The target is the liver-like fatty acid-binding protein of Diabrotica.

Target sequence: MIPSGSYTVSDKGTFQDYLKAIGYSGDVVIFTLDVIHDGDRFTINEKHGDRVKSTTFTVGEEFDEIIMGKPVPSMASIDNDTLTIKNGDTTKTFTVTPTGLEILYKTQNASGTLIFKKD

Starting nanobody binder, numbered sequentially: QVQLQESGGGLVQAGGSLRLSCAASGNVSRISFMGWYRQAPGKEREFVAGIDVFVGTLYADSVKGRFTISRDNAKNTVYLQMNSLKPEDTAVYYCAVEVASSRRGGTNKAYWGQGTQVTVSS

This is the structural model for those sequences.
């Protein structure tokens, strides 16, 4: 299970290429990820300075995640300590690493990894 | 609460230009996304362009190279410069913003403007 705590981007990996492949321009900022959970209820905060993007959900229960200013029907699941969030046709998979975690972003035609170090 | 004030719509001939503005006020210190959607009669609302503070700027394929989105952070205002307009760009254009929840453990909330009409004539 992903430990609750603060994680900071340490390596953009292939995430910048993924974003370009799905149409984004500009550079990914270095941000912090707060993972907070009690049992199956999670809050994930993405933070950069005073800017915060927060999503709260319960594993196995449908929820809305706000993506590009629009609520997107989403579902989270856990398998072998890996958290996967499905947002429509895309997924984010959180995997524990020796130094923190990584997120694999995936669509039908592209994927990319973003790497975090535990603070 | 966040209030959105859109402006800049109107009637223009094909090939012309318009500039839309959307000013956000209220609890705006925590805006993480500002952008534009549009809805033509009988169609679903579709994404046009947006600026996400973490991952950057995105354009719908149909507007790339013709539309430019920009943001004035001091004024909490997003702009959409629309060049080389086509009749298929005719729609109501809605400003959308994403704001962090003030509630601990909450999910970000989306706010939408009332819309501004853009009509492109042949």
């Amino acid at each position: 299970m992903i430990p609750s705590g603060s994680y900071t981007v340490s390596d953009k990996g292939t995430f910048q290429d993924y974003l370009k492949a799905i149409g984004y321009s500009g550079d990914v900022v270095i941000f912090t990820l707060d993972v907070i959970h009690d049992g199956d209820r999670f809050t994930i905060n993405e933070k950069h300075g005073d800017r915060v993007k927060s999503t709260t959900f319960t594993v196995g229960e449908e929820f809305d995640e706000i993506i590009m200013g629009k609520p997107v029907p989403s579902m989270a699941s856990i398998d072998n300590d890996t958290l996967t969030i499905k947002n429509g046709d895309t997924t984010k998979t959180f995997t524990v690493t020796p130094t923190g975690l990584e997120i694999l972003y995936k669509t039908q035609n592209a994927s990319g990894t973003l790497i975090f170090k535990k603070d | 609460q966040v209030q959105l004030q859109e402006s800049g719509g109107g009637l223009v001939q094909a090939g012309g230009s318009l500039r839309l503005s959307c000013a956000a006020s209220g609890n705006v210190s925590r805006i993480s996304f500002m952008g534009w959607y549009r809805q033509a009669p009988g169609k679903e609302r579709e994404f046009v362009a947006g600026i996400d503070v973490f991952v950057g700027t995105l354009y719908a394929d149909s507007v790339k190279g013709r539309f430019t989105i920009s943001r004035d952070n001091a004024k909490n205002t997003v702009y959409l410069q629309m060049n080389s307009l086509k009749p298929e760009d005719t729609a109501v254009y809605y400003c959308a913003v994403e704001v962090a929840s003030s509630r601990r453990g909450g999910t970000n909330k989306a706010y939408w403007g009332q819309g501004t009409q853009v009509t492109v004539s042949s």

All structures and outcomes here are computed predictions, with no binding measured.

## Trial 1

Binder G56 grazes target Y24 and S25, T57 pairs backbones with target S25, and E98 rests against target K53 and I66. What does G56Y/T57S/E98Y do?

Result: Predicted binding is much weaker, so the starting design remains the running best. No reliable pose emerges. Either tyrosine might crowd the interface, but the swaps cannot be judged separately.

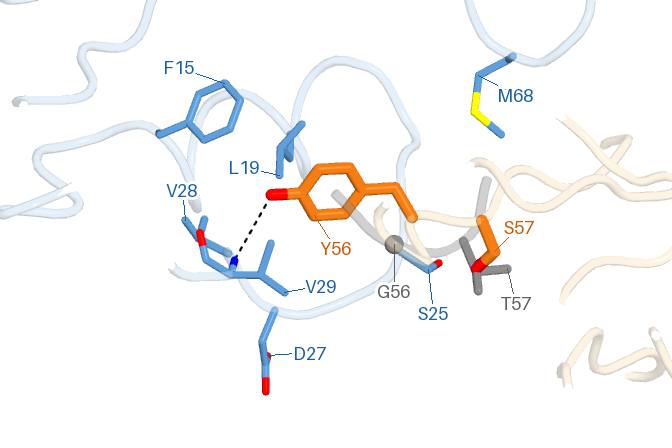
G56Y/T57S near target S25, D27 and V28, with old side chains gray, new ones orange and target residues blue. In every panel, a dashed line is a polar contact in that particular model; the discussion ignores those that don't recur across predictions.

## Trial 2

Binder S29 brushes target R51, while L58 lies against target G23, Y24 and M68. How does S29T/L58S fare?

Result: Predicted affinity decreases sharply. T29 has no stable contact. S58 hydrogen-bonds to the target's G23 backbone and keeps Y24 but loses M68. Nonpolar packing there probably outweighs both this bond and a new salt bridge from binder E98 to target K53.

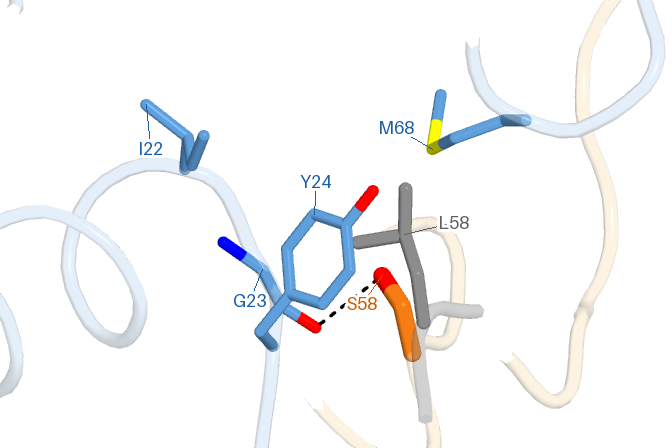
L58S beside target G23, Y24 and M68.

## Trial 3

Binder V53 touches target R51, L58 covers the target's G23, Y24 and M68 patch, and E98 meets target K53 and I66. What follows from V53A/L58P/E98M?

Result: The variant is far less likely to bind, by the model, and cannot be placed confidently. Proline may distort CDR2, while methionine removes a charge that complements target K53.

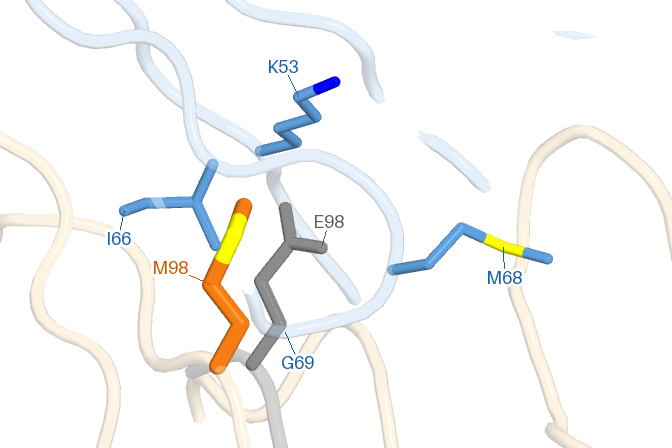
E98M near target K53, I66 and M68.

## Trial 4

Binder G50 skims target M68. Binder F54 pairs backbones with target V29 and nestles among target V29, F31, E46, K47, H48 and R51 through K53. What about G50H/F54L?

Result: Predicted binding weakens greatly, leaving no dependable pose. Histidine may not fit where glycine sat, and branched leucine may fill the pocket poorly.

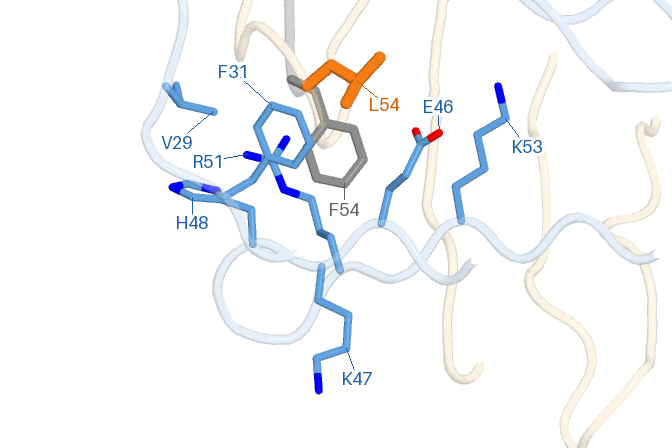
F54L among target V29, F31, H48 and K53.

## Trial 5

Binder V55 contacts target F15, L19 and Y24, L58 reaches target Y24 and M68, and E98 adjoins target K53 and I66. How does V55M/L58W/E98M compare?

Result: Predicted affinity falls steeply, and the new contacts are uncertain. Tryptophan's bulk or the lost negative charge could be responsible.

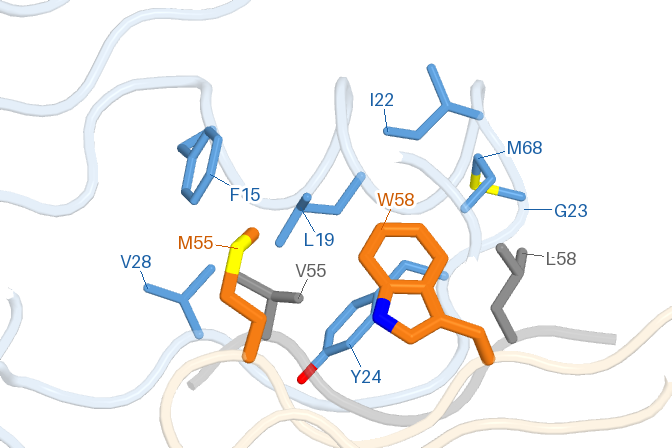
V55M/L58W near target F15, L19, Y24 and M68.

## Trial 6

In the binder's CDR1, the I31 backbone hydrogen-bonds to target R51, and F33 sits on target M68 and G69. What happens with I31E/F33M?

Result: By the model, binding becomes much less likely. The pose shifts: E31 keeps the bond and reaches target V29 and H48, while M33 retains only target M68. Binder Y37 leaves target K70, and binder F54 loses its backbone bond and packing with target V29. A ring at 33 may help seat the binder, though the added charge could also move it.

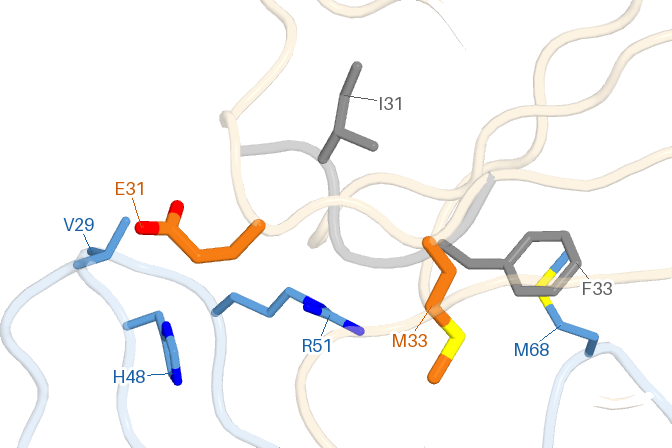
I31E/F33M near target V29, H48, R51 and M68, with the old binder laid onto the new pose.

## Trial 7

Binder G50 just reaches target M68, which binder L58 contacts along with target G23 and Y24. What is the effect of G50M/L58V?

Result: Predicted binding is far weaker, with no trustworthy pose. Methionine may crowd target M68, and valine may be too short to span the patch.

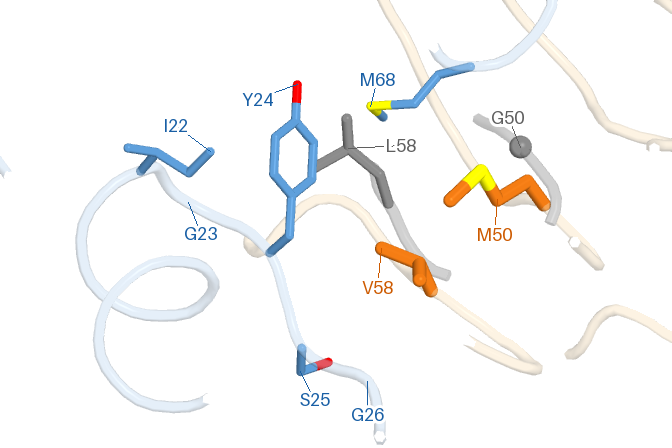
G50M/L58V beside target G23, Y24 and M68.

## Trial 8

Binder S29 lightly touches target R51, while T107 leans on target T55 and hydrogen-bonds to the target's T56 backbone. Does S29D/T107S matter?

Result: Predicted affinity is about the same, and neither swap is kept. D29 finds no lasting partner. S107 keeps the hydrogen bond but leaves target T55, suggesting that threonine's methyl group adds little.

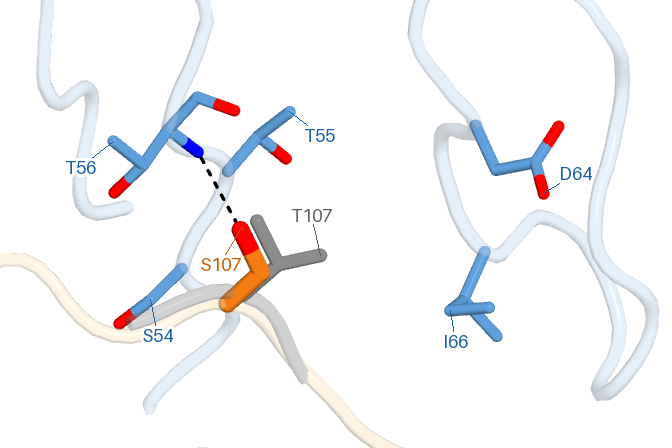
T107S beside target S54, T55 and T56.

## Trial 9

Binder I31 and V53 contact target R51, F54 fills the pocket by target F31 and H48, and Y59 grazes target G23. What does I31D/V53Q/F54D/Y59S bring?

Result: The model makes binding far less likely and settles on no clear pose. Burying aspartate at 54 is a plausible cost, though four swaps obscure the cause.

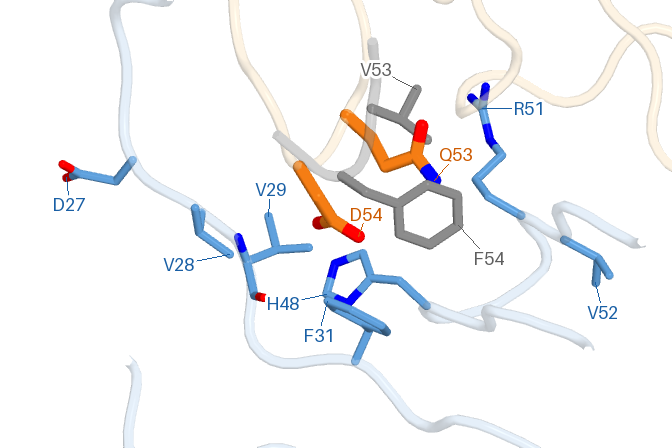
V53Q/F54D near target V29, F31, H48 and R51, with the variant laid onto the earlier pose.

## Trial 10

Binder V53 meets target R51, T57 pairs with the target's S25 backbone, L58 covers target G23, Y24 and M68, and Y59 skims target G23. How does V53I/T57N/L58N/Y59F do?

Result: Predicted affinity decreases greatly. I53, N57 and F59 preserve the old contacts, but N58 holds only target Y24, and binder F54 loses target V52. As with serine, a polar residue at 58 seems a poor substitute for leucine.

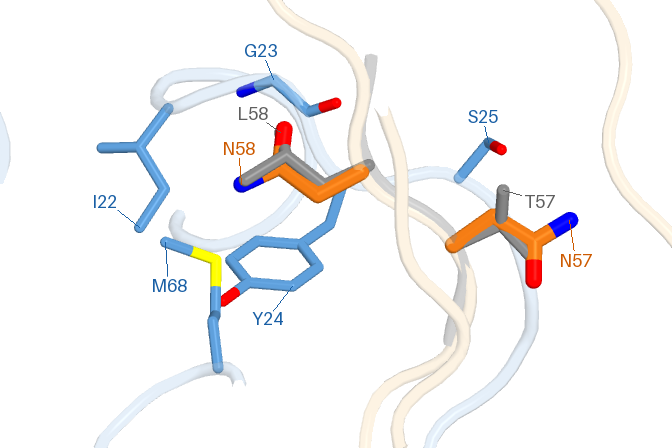
T57N/L58N near target G23, Y24, S25 and M68.

## Trial 11

Binder V55 lies against target F15, L19 and Y24, while binder S29 and Y59 brush target R51 and G23, respectively. What comes of S29Q/V55F/Y59R?

Result: Predicted binding is stronger, and this becomes the running best. F55 keeps valine's partners and adds target V28 and F31. Q29 and R59 make little contact, so fuller occupation of a hydrophobic pocket is the likeliest reason, although V55F is not tested alone.

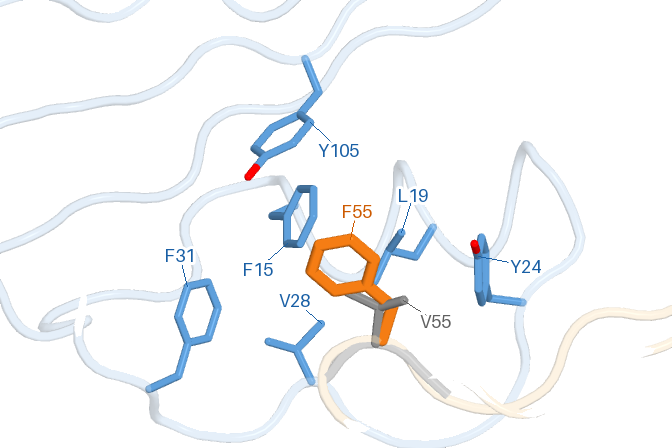
V55F among target F15, L19, Y24, V28 and F31.

## Trial 12

Binder F54 sits in the pocket around target V29, F31 and H48, and binder E98 touches target K53 and I66. What does F54Y/E98D change?

Result: Predicted affinity decreases, so both swaps are dropped. Y54 gains hydrogen bonds to the target backbone at E46 and R51 but packs less widely. D98 bonds to the target backbone at M68 and G69 but leaves K53. Binder F47 loses target M68, and binder F55 loses target F31. The added bonds apparently fail to repay the lost packing.

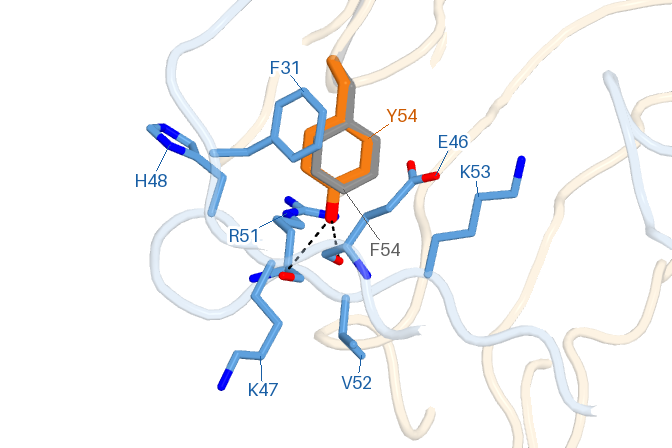
F54Y among target F31, E46, H48 and R51.

## Trial 13

Binder F54 occupies that same pocket, while N108 rests on target K53 and bonds to the target's S54 backbone. Where does F54M/N108D lead?

Result: Predicted binding is essentially unchanged, and the running best stands. M54 keeps the backbone bond to target V29 and touches target F15 and F31, while D108 preserves asparagine's contacts. The pose shifts, with binder R59 replacing T57 opposite target S25, and binder F55 losing target Y24 and F31. Flexible methionine may be tolerated, or D108 may offset its cost.

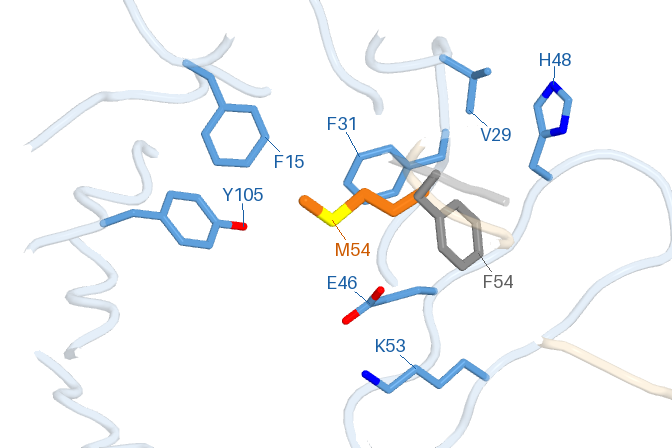
F54M near target F15, V29 and F31.

## Trial 14

Binder F33 covers target M68 and G69, and binder N108 engages target K53 and S54. How does F33W/N108D turn out?

Result: This variant is more likely to bind, by the model, and becomes the running best. W33 keeps the same partners, and D108 adds target I66. Binder E98 gains hydrogen bonds to the target backbone at M68 and G69, while binder F54 and A110 lose target V52 and I66, respectively. The broader ring, the negative charge near target K53, or both may help.

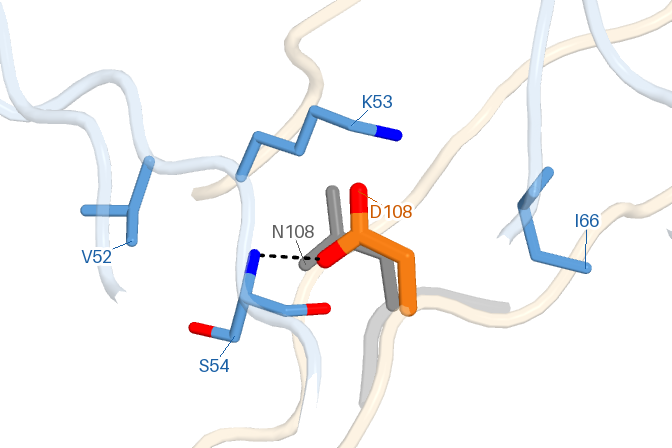
N108D beside target K53, S54 and I66.

## Trial 15

Binder Q29 grazes target D50 and R51, I31 brushes target R51, D52 skims target Y24, and T107 contacts target T55 and T56. What does Q29S/I31P/D52N/T107S do?

Result: Predicted affinity increases, giving a new running best. S29 has no steady partner, N52 still skims target Y24, and S107 keeps the bond to target T56. The P31 backbone hydrogen-bonds to target R51, and binder R30 gains a salt bridge with target D50, despite nearing the like-charged target R51. Proline may hold CDR1 in a suitable shape, but its effect is not isolated.

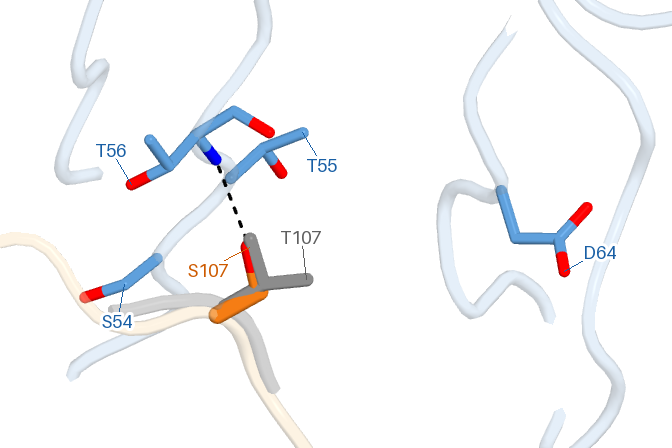
T107S near target S54, T55 and T56.

## What this target wants

The best design overall comes from trial 15. It carries I31P/F33W/D52N/V55F/Y59R/T107S/N108D, with position 29 back to serine, and its predicted binding is much stronger than the start's.

Final sequence: QVQLQESGGGLVQAGGSLRLSCAASGNVSRPSWMGWYRQAPGKEREFVAGINVFFGTLRADSVKGRFTISRDNAKNTVYLQMNSLKPEDTAVYYCAVEVASSRRGGSDKAYWGQGTQVTVSS

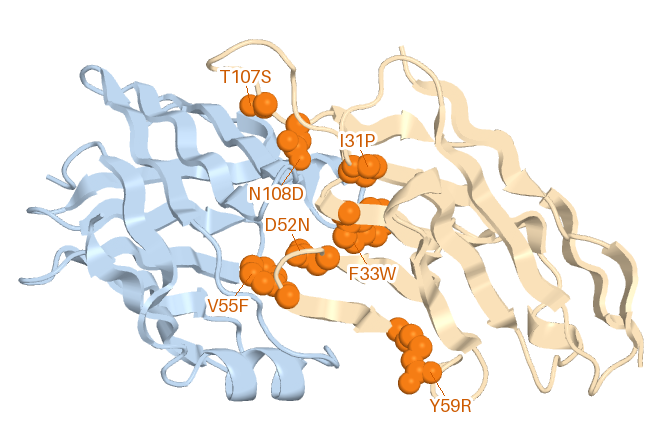
The final complex, with the target pale blue, the binder pale orange and side chains that differ from the start as orange spheres.

The predictions favor a hydrophobic CDR2: phenylalanine at 54 (or possibly methionine) by target F31, phenylalanine at 55 against target F15, L19 and Y24, and leucine at 58 spanning target Y24 and M68. Aromatic binder residues W33, Y37, F47 and W112 cover the target's M68 to K70 stretch.

They also favor acidic residues at binder 98 and 108 around target K53, and binder R30, followed by proline, facing target D50. Binder positions 54, 57 and 108 pair backbones with the target, and serine appears sufficient at 107.

Swaps to avoid, judging from combined changes, are bulk at binder G50 or G56, replacement of L58 or E98, methionine at 33 with glutamate at 31, and leucine, aspartate or tyrosine at 54.